# Editing a nanobody against an archaeal DUF2087 protein

The target is a DUF2087 domain-containing protein from Archaea.

Target sequence: MSRLKGLWTILGDIDDPGEREELALVATAIQVHFPDGAVRERSVVEFMAIRFRWPASRTRRRLDALVSLGVLRCTRDLADNWTKVFQVVDRPHVPAAAAVELGA

Starting nanobody, numbered sequentially along the chain: EVQLLESGGGEVQPGGSLRLSCAASGFTVSDYLMSWYRQAPGKQREWVSVIISDGYIFYAESVKGRFTISRDNAKNTLYLQMSSLRAEDTAVYYCAKIDEDNEDEDLDYWGQGTLVTVKP

Backbone model:
């Protein structure tokens, strides 16, 4: 639960409320339903398809967006045909302005 | 030549238990998304339970704590252990092989179903 601390602050700059809600849903699903915190792309796609009837392309787009936002980290598993693996980042990115103030 | 054959349905009193089996042929159950669905008379088919890639297991809220999905790879068989059965669990239960990249539901495979009746 603490690994998603600050999620809504990070998502606050997303203009589209539907997009914010979908991003929060995917991030929360990973944290709650995949307790190891590292999960294969296929498993997330399957979960969202069964539970919410999302097409695979929607799930993949939200995963990529969450990586770009610093909420998830993505690596590739060479031993499993280069499959993407996602992990919730313990300390999401802190804006540079905030970091400068702490250094003063 | 993919086939799914459900069995184990029947009549049971409230609070009773049943074990459903889904014998698969033409593929290996541990390699695919395997799920149980059910359809009560006059209602839409609803999802019950799934084993997904990496072996994670999920349940619909209405059955959580009462139903257990499992598989036996040596027998290529998926199971649904149902306990604490209620009248609202009365339905035809279906086993399904779901393609995770499938945008066309015609590529999913379904069994013929097995009827579970929980008597009042």

All structures and binding changes here are computed predictions, not experimental observations.

## Round 1: I52N

Ile52, in the nanobody's CDR2, rests against the target's Phe34, Ser43 and Glu46. I52N swaps it for a polar side chain of similar size.

The edit is expected to weaken binding severely, so the starting design remains the incumbent, the best so far. No reliable bound arrangement emerges. An amide is probably a poor substitute for hydrocarbon beside the ring of Phe34.

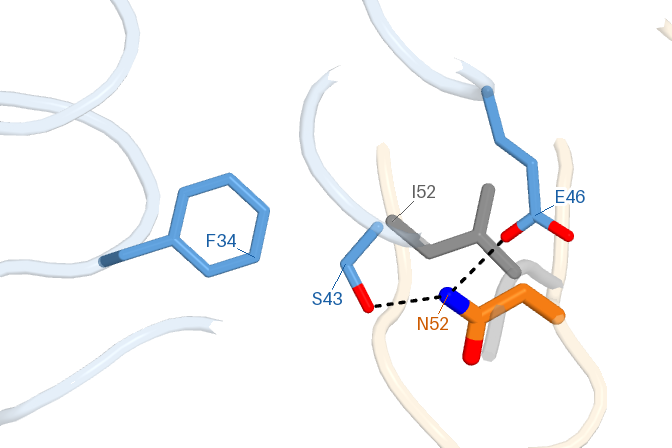
I52N with target Phe34, Ser43 and Glu46; close-ups show the old side chain in gray, the new in orange and target residues in blue. The close-ups each come from a single predicted structure, whose polar contacts are dashed; only those that persist from model to model count as bonds in the text.

## Round 2: L33K

Leu33 in CDR1 lies against the target's Glu46 and Ile50. L33K puts a positive charge there.

If I had to sum up the prediction for L33K, it'd be much worse, and the edit is dropped. The nanobody can no longer be placed with confidence. Lysine could in principle pair with Glu46, but burying its charge next to Ile50 likely costs more than that would repay.

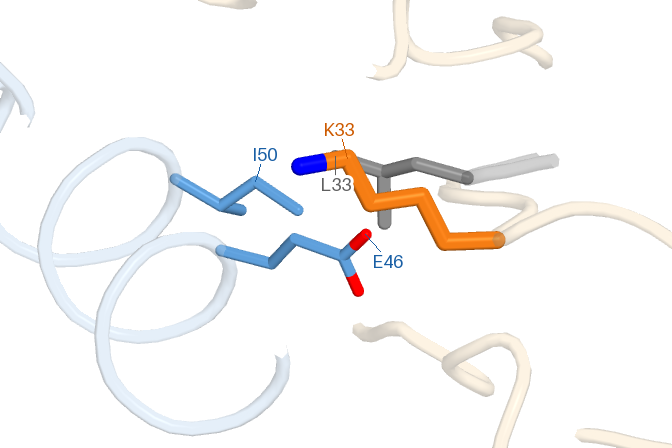
L33K beside target Glu46 and Ile50.

## Round 3: D101Y

Asp101 in CDR3 forms a salt bridge with the target's Arg60. D101Y trades the acid for an aromatic ring.

D101Y goes down as no predicted change from the incumbent, so Asp101 stays. The tyrosine lies along target Glu41, Arg42, Val45 and Arg60, hydrogen bonding to Glu41 and, through its backbone, to Arg60. Meanwhile the nanobody's Glu100 loses its salt bridge to Arg42. The added contacts seem only to offset the lost charge pairs.

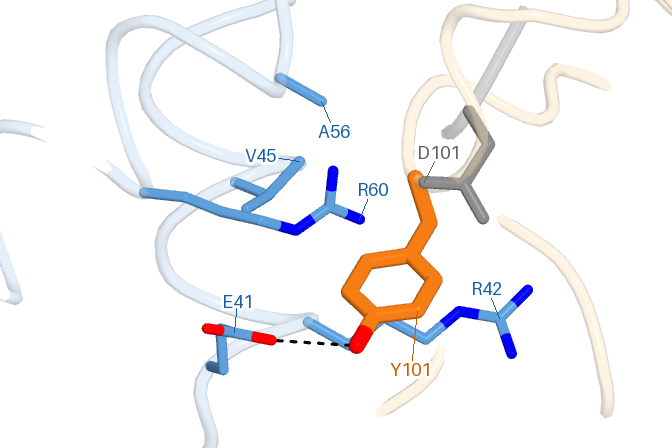
D101Y among target Glu41, Arg42, Val45, Ala56 and Arg60.

## Round 4: I98T

Ile98 in CDR3 only grazes the target's Ile50. I98T keeps a branched side chain but makes it smaller and more polar.

This edit is expected to weaken binding and is not kept. The modelled complex is too uncertain to read. So faint an original contact hardly explains the loss; perhaps isoleucine supports the shape of CDR3.

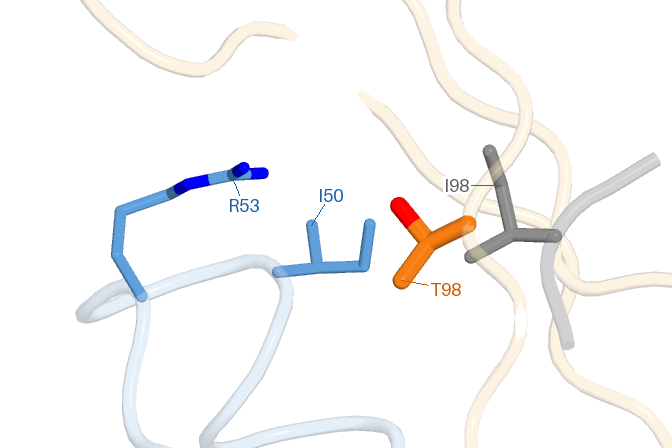
I98T near target Ile50 and Arg53.

## Round 5: D101E

D101E lengthens the CDR3 acid that pairs with target Arg60 by one carbon, keeping its charge.

In a word, the prediction is neutral, and the incumbent stands. Glutamate only brushes target Ala56 and Arg60, and the nanobody's Glu100 again loses its bridge to Arg42. These particular salt bridges appear to contribute little, as is common for charges exposed to water.

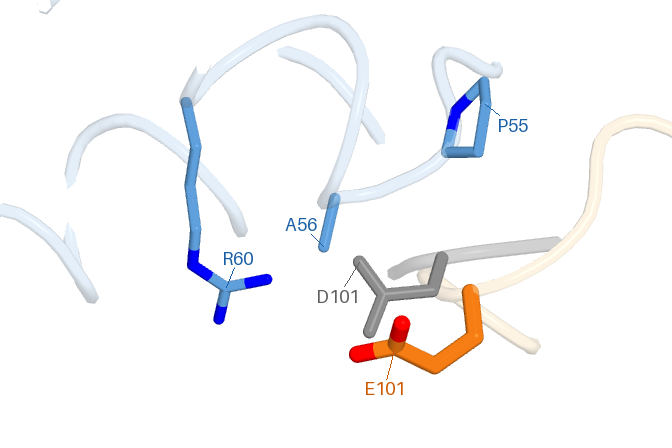
D101E with target Pro55, Ala56 and Arg60, the old binder overlaid on the new pose.

## Round 6: D106I

Asp106 in CDR3 has no lasting contact with the target. D106I replaces it with a branched hydrocarbon.

D106I enters as a predicted improvement and becomes the incumbent. Isoleucine nestles against target Ala49, Arg53, Trp54 and Pro55. Elsewhere, the nanobody's Glu100 gains contact with Ala49 and loses its Arg42 bridge, while its Leu33 slips off target Ile50. The benefit probably comes from covering a largely nonpolar patch that aspartate left unused.

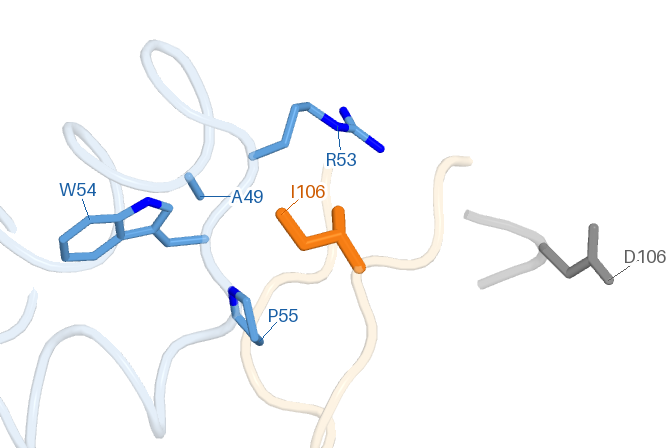
D106I with target Ala49, Arg53, Trp54 and Pro55, the old binder overlaid on the new pose.

## Round 7: D101W

In the new incumbent, Asp101 touches target Ala56 and pairs with Arg60. D101W installs the largest aromatic side chain.

Binding is expected to weaken, so Asp101 stays. Tryptophan leans on target Arg42 instead, and neighboring Glu100 loses its contacts with target Val45 and Ala49 and its backbone hydrogen bond to Ala56. A few contacts form elsewhere. Tyrosine and glutamate were tolerated in the starting design, so the trouble may be fitting this much bulk into the present loop.

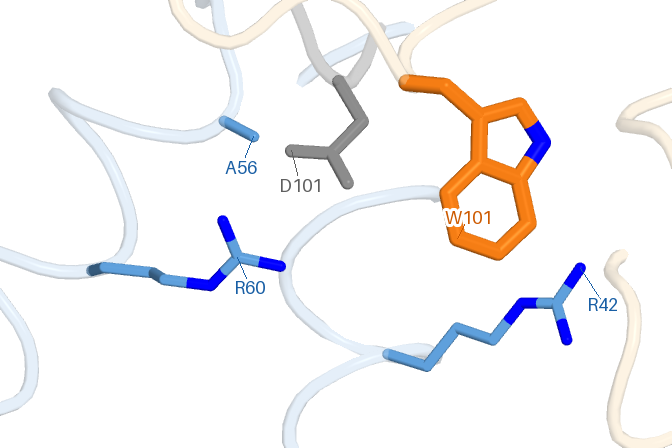
D101W with target Arg42, Ala56 and Arg60.

## Round 8: I52D

I52D puts a short acid where CDR2's Ile52 meets target Phe34, Ser43 and Glu46.

Summed up briefly, the prediction is far worse, and Ile52 remains. No trustworthy complex is obtained. As with asparagine, the likely problem is lost nonpolar contact, here with the added burden of a negative charge near Glu46.

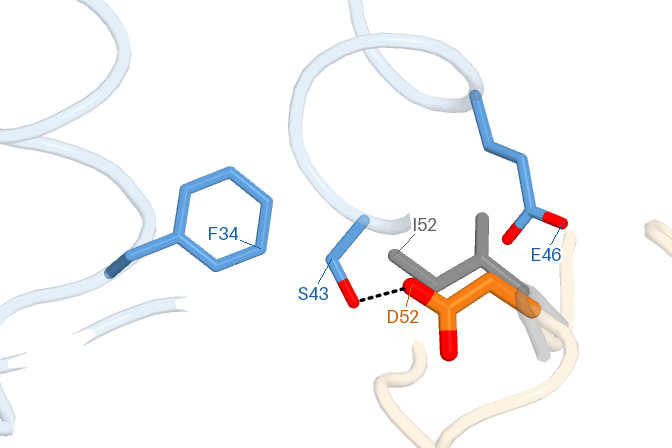
I52D beside target Phe34, Ser43 and Glu46.

## Round 9: E103F

Glu103 in CDR3 makes only glancing contact with target Pro55 and Ser57. E103F replaces its charge with a hydrophobic ring.

E103F counts as a predicted regression from the incumbent and is set aside. The ring finds no steady partner. Contacts shift elsewhere in both directions, with the nanobody's Leu33 regaining target Ile50 and its Glu100 leaving Val45 and Ala49. A hydrophobic group with nothing to cover plausibly just unsettles the loop.

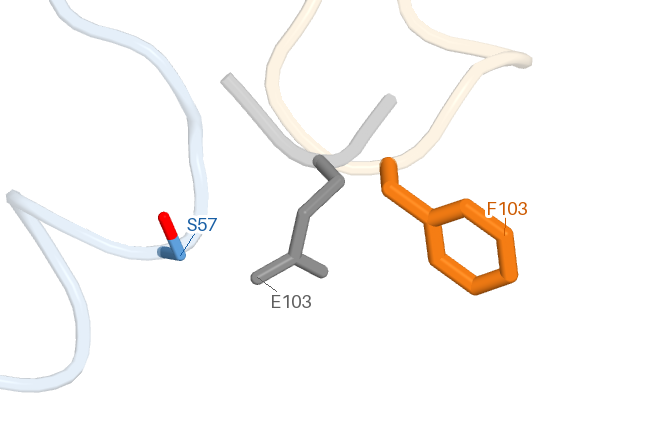
E103F near target Ser57.

## Round 10: S53W

Ser53 in CDR2 touches target Arg42 and hydrogen bonds to both Arg42 and Glu46. S53W greatly enlarges it.

The edit is expected to weaken binding, and serine stays. Tryptophan spreads over target Arg40, Arg42 and Glu46, bonds to Ser43 and keeps the backbone bond to Glu46. However, serine's side-chain bonds vanish, and the nanobody's Asp54 no longer rests on Arg40. A small, well-placed hydroxyl seems worth more here than extra surface.

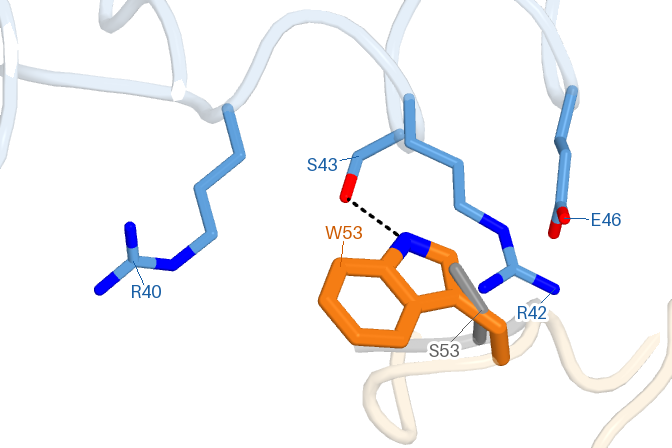
S53W among target Arg40, Arg42, Ser43 and Glu46.

## Round 11: F58R

Phe58 in CDR2 sits against three target rings: His33, Phe34 and Phe47. F58R substitutes a long, positively charged side chain.

My short verdict on the predicted binding is much worse, and the incumbent holds. The variant has no convincing position on the target. Arginine can stack on aromatic rings, but it probably cannot reproduce phenylalanine's fit in this cluster.

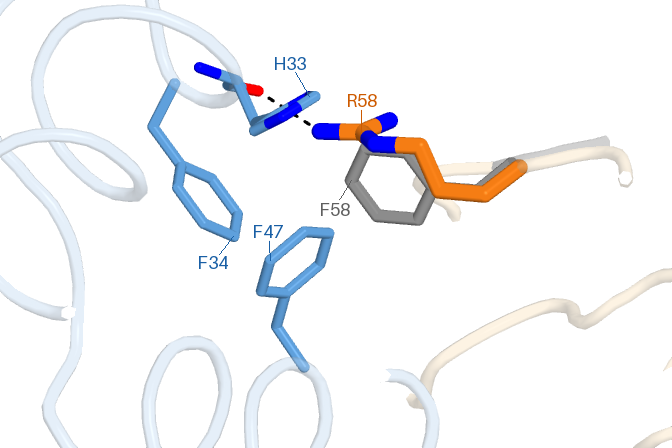
F58R with target His33, Phe34 and Phe47.

## Round 12: I52L

I52L moves a branch within the CDR2 side chain that contacts target Phe34, Ser43 and Glu46, preserving its size and nonpolar character.

I52L goes down as a predicted improvement and joins D106I in the incumbent. Leucine touches the same target residues. The nanobody's Leu33 regains target Ile50, while its Asp54 eases off Arg40. The contacts alone do not explain the gain, but leucine's shape may fit better at a site where both polar replacements fared badly.

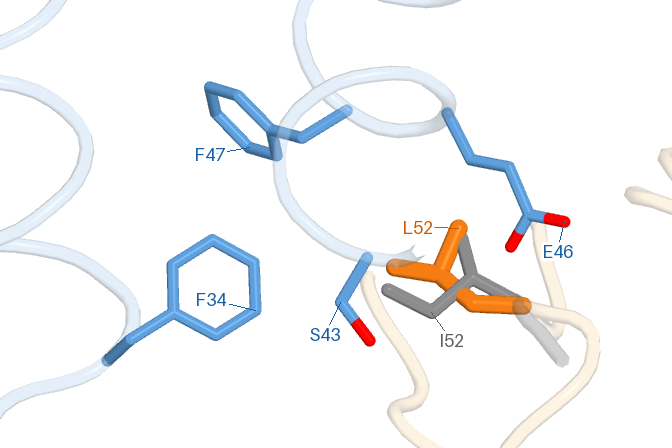
I52L with target Phe34, Ser43, Glu46 and Phe47.

## Round 13: F58M

F58M exchanges the CDR2 ring that meets target His33, Phe34 and Phe47 for a flexible, nonpolar chain.

It is expected to weaken binding sharply and is discarded. Methionine holds on to Phe47 alone. The loss spreads, as the nanobody's Leu52, Tyr56 and Tyr37 part from target Phe34, Ser43 and Ile50, respectively. Together with F58R, this suggests that the site needs a broad, flat ring and that hydrophobicity alone is insufficient.

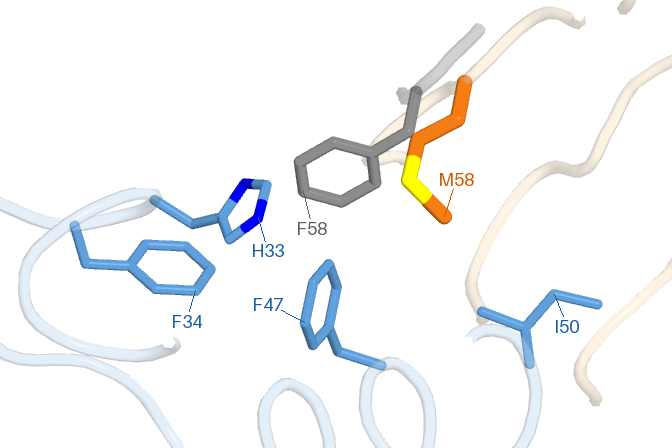
F58M with target His33, Phe34, Phe47 and Ile50.

## Round 14: I98D

CDR3's Ile98 now lightly brushes target Ile50 and Arg53. I98D makes it a short acid.

The prediction, in brief, is far worse, so isoleucine stays. Aspartate makes no stable target contact, even with Arg53 nearby. The nanobody's Glu100 leaves target Val45 and Ala49, although its Glu103 gains bonds to Ala56 and Arg60. With threonine also unfavorable, position 98 likely needs a hydrophobic residue to organize the loop.

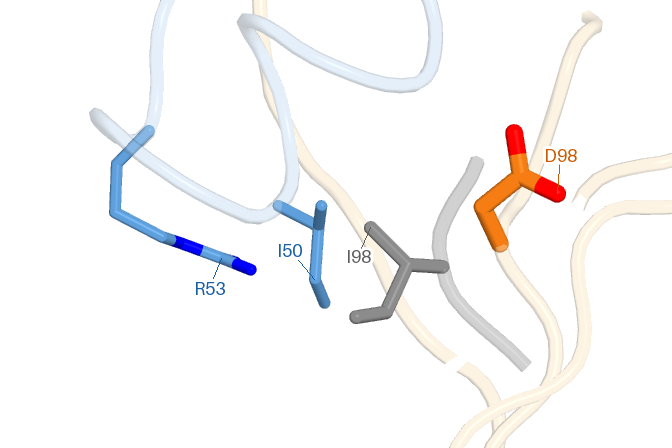
I98D near target Ile50 and Arg53.

## Round 15: E100V

In this incumbent, CDR3's Glu100 pairs with target Arg42, touches Val45, Ala49 and Ala56, and shares a backbone hydrogen bond with Ala56. It also sits near the like charge of target Glu46. E100V makes it small and nonpolar.

E100V enters as a predicted improvement on the incumbent and is carried forward. Valine keeps only the Val45 contact. The nanobody's Asp101 switches its salt bridge from target Arg60 to Arg42, its Asp31 loses a backbone bond to Arg42, and its Glu103 gains backbone bonds with Ala56 and Ser57. Relief of repulsion from Glu46, along with the resettled loop, may outweigh the lost contacts.

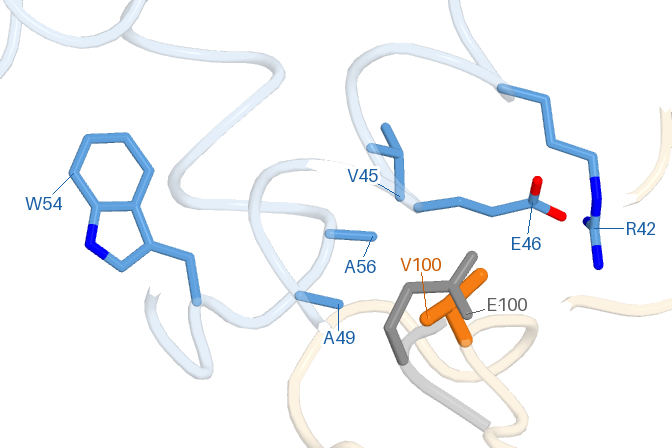
E100V among target Arg42, Val45, Glu46, Ala49, Trp54 and Ala56.

## Round 16: D108I

Asp108 in CDR3 forms a salt bridge with target Arg53. D108I replaces the acid with a hydrocarbon.

The edit is expected to weaken binding, and Asp108 is retained. Isoleucine scarcely reaches Arg53, and nothing compensates elsewhere. The same substitution found a nonpolar patch at position 106, but here it apparently just removes a useful charge pair.

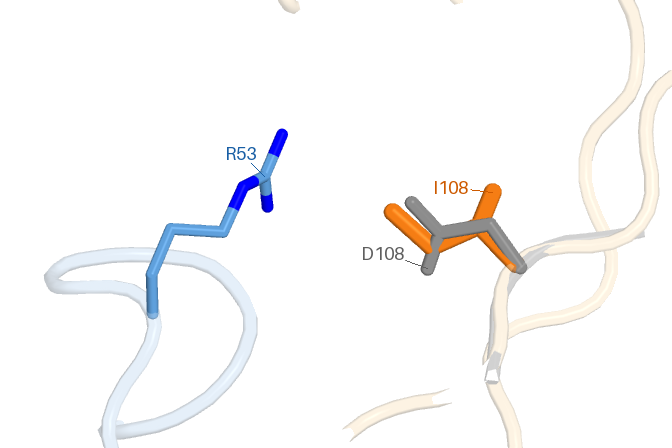
D108I beside target Arg53.

## Round 17: Y32W

Tyr32 in CDR1 skims target Arg42 and Glu46. Y32W enlarges its ring system.

If I had to give the prediction one word, it'd be neutral, so tyrosine stays. Tryptophan makes only faint contact with Arg42, to which the nanobody's Ser53 gains a hydrogen bond. Position 32 seems peripheral enough to accept either aromatic residue.

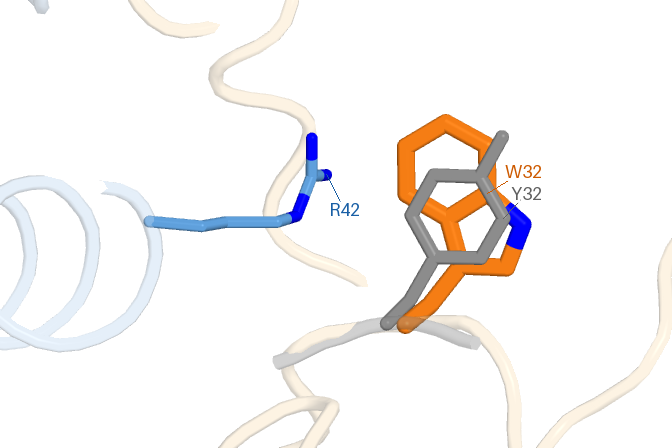
Y32W near target Arg42.

## Round 18: E103D

CDR3's Glu103 now bonds through its backbone to target Ala56 and Ser57, while its side chain reaches Arg60 and the backbone of Ser57. E103D shortens it by one carbon.

E103D registers no predicted change from the incumbent, which keeps Glu103. Aspartate preserves the backbone bonds and the Arg60 salt bridge, losing only the side-chain bond to Ser57. Charge and backbone placement probably matter more here than reach.

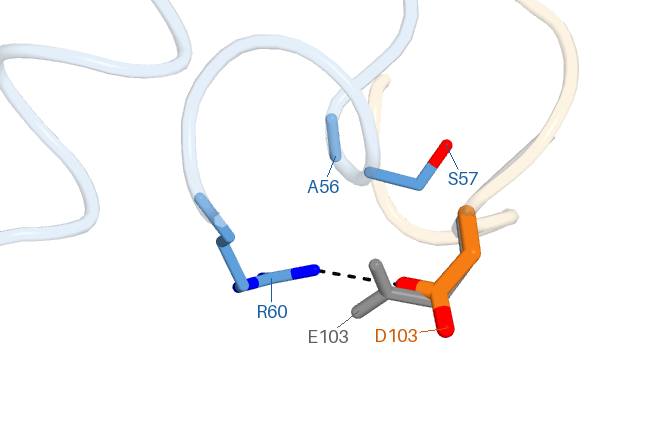
E103D with target Ala56, Ser57 and Arg60.

## The resulting design

The best design of the series carries I52L, E100V and D106I, and is predicted to bind far better than the start, with a confidently modelled interface.

Final sequence: EVQLLESGGGEVQPGGSLRLSCAASGFTVSDYLMSWYRQAPGKQREWVSVILSDGYIFYAESVKGRFTISRDNAKNTLYLQMSSLRAEDTAVYYCAKIDVDNEDEILDYWGQGTLVTVKP

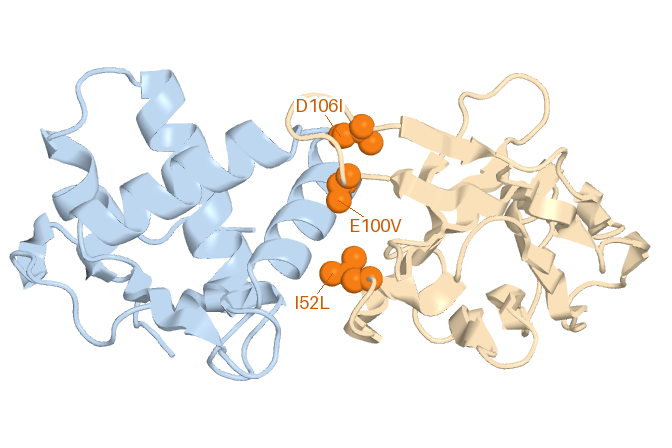
The final complex, with the target in pale blue, the nanobody in pale orange and the side chains changed by I52L, E100V and D106I as orange spheres.

## What this target wants from a binder

The predictions favor a hydrophobic center with closely matched shapes. Binder position 58 does best with phenylalanine against target His33, Phe34 and Phe47. Position 52 needs a nonpolar side chain beside Phe34, with leucine ahead of isoleucine. The binder's Leu33 covers target Ile50 together with framework residues Tyr37 and Trp47.

In CDR3, the predictions favor isoleucine at 106 on the target's Ala49, Arg53, Trp54 and Pro55, valine at 100 against Val45, and isoleucine at 98, probably for loop support. Around these, they favor keeping certain polar contacts: a small serine at 53 bonded to target Glu46, an acid of either length at 103 near Ser57 and Arg60, and aspartate at 108 paired with Arg53. Positions 32 and 101 allow some latitude.

They argue against polar or charged replacements at 33, 52, 58 and 98, against giving up the ring at 58, and against tryptophan at 53 or 101 and phenylalanine at 103. Added hydrophobicity is expected to help where it fits a nonpolar target surface, but not where it merely adds bulk or displaces a useful polar bond.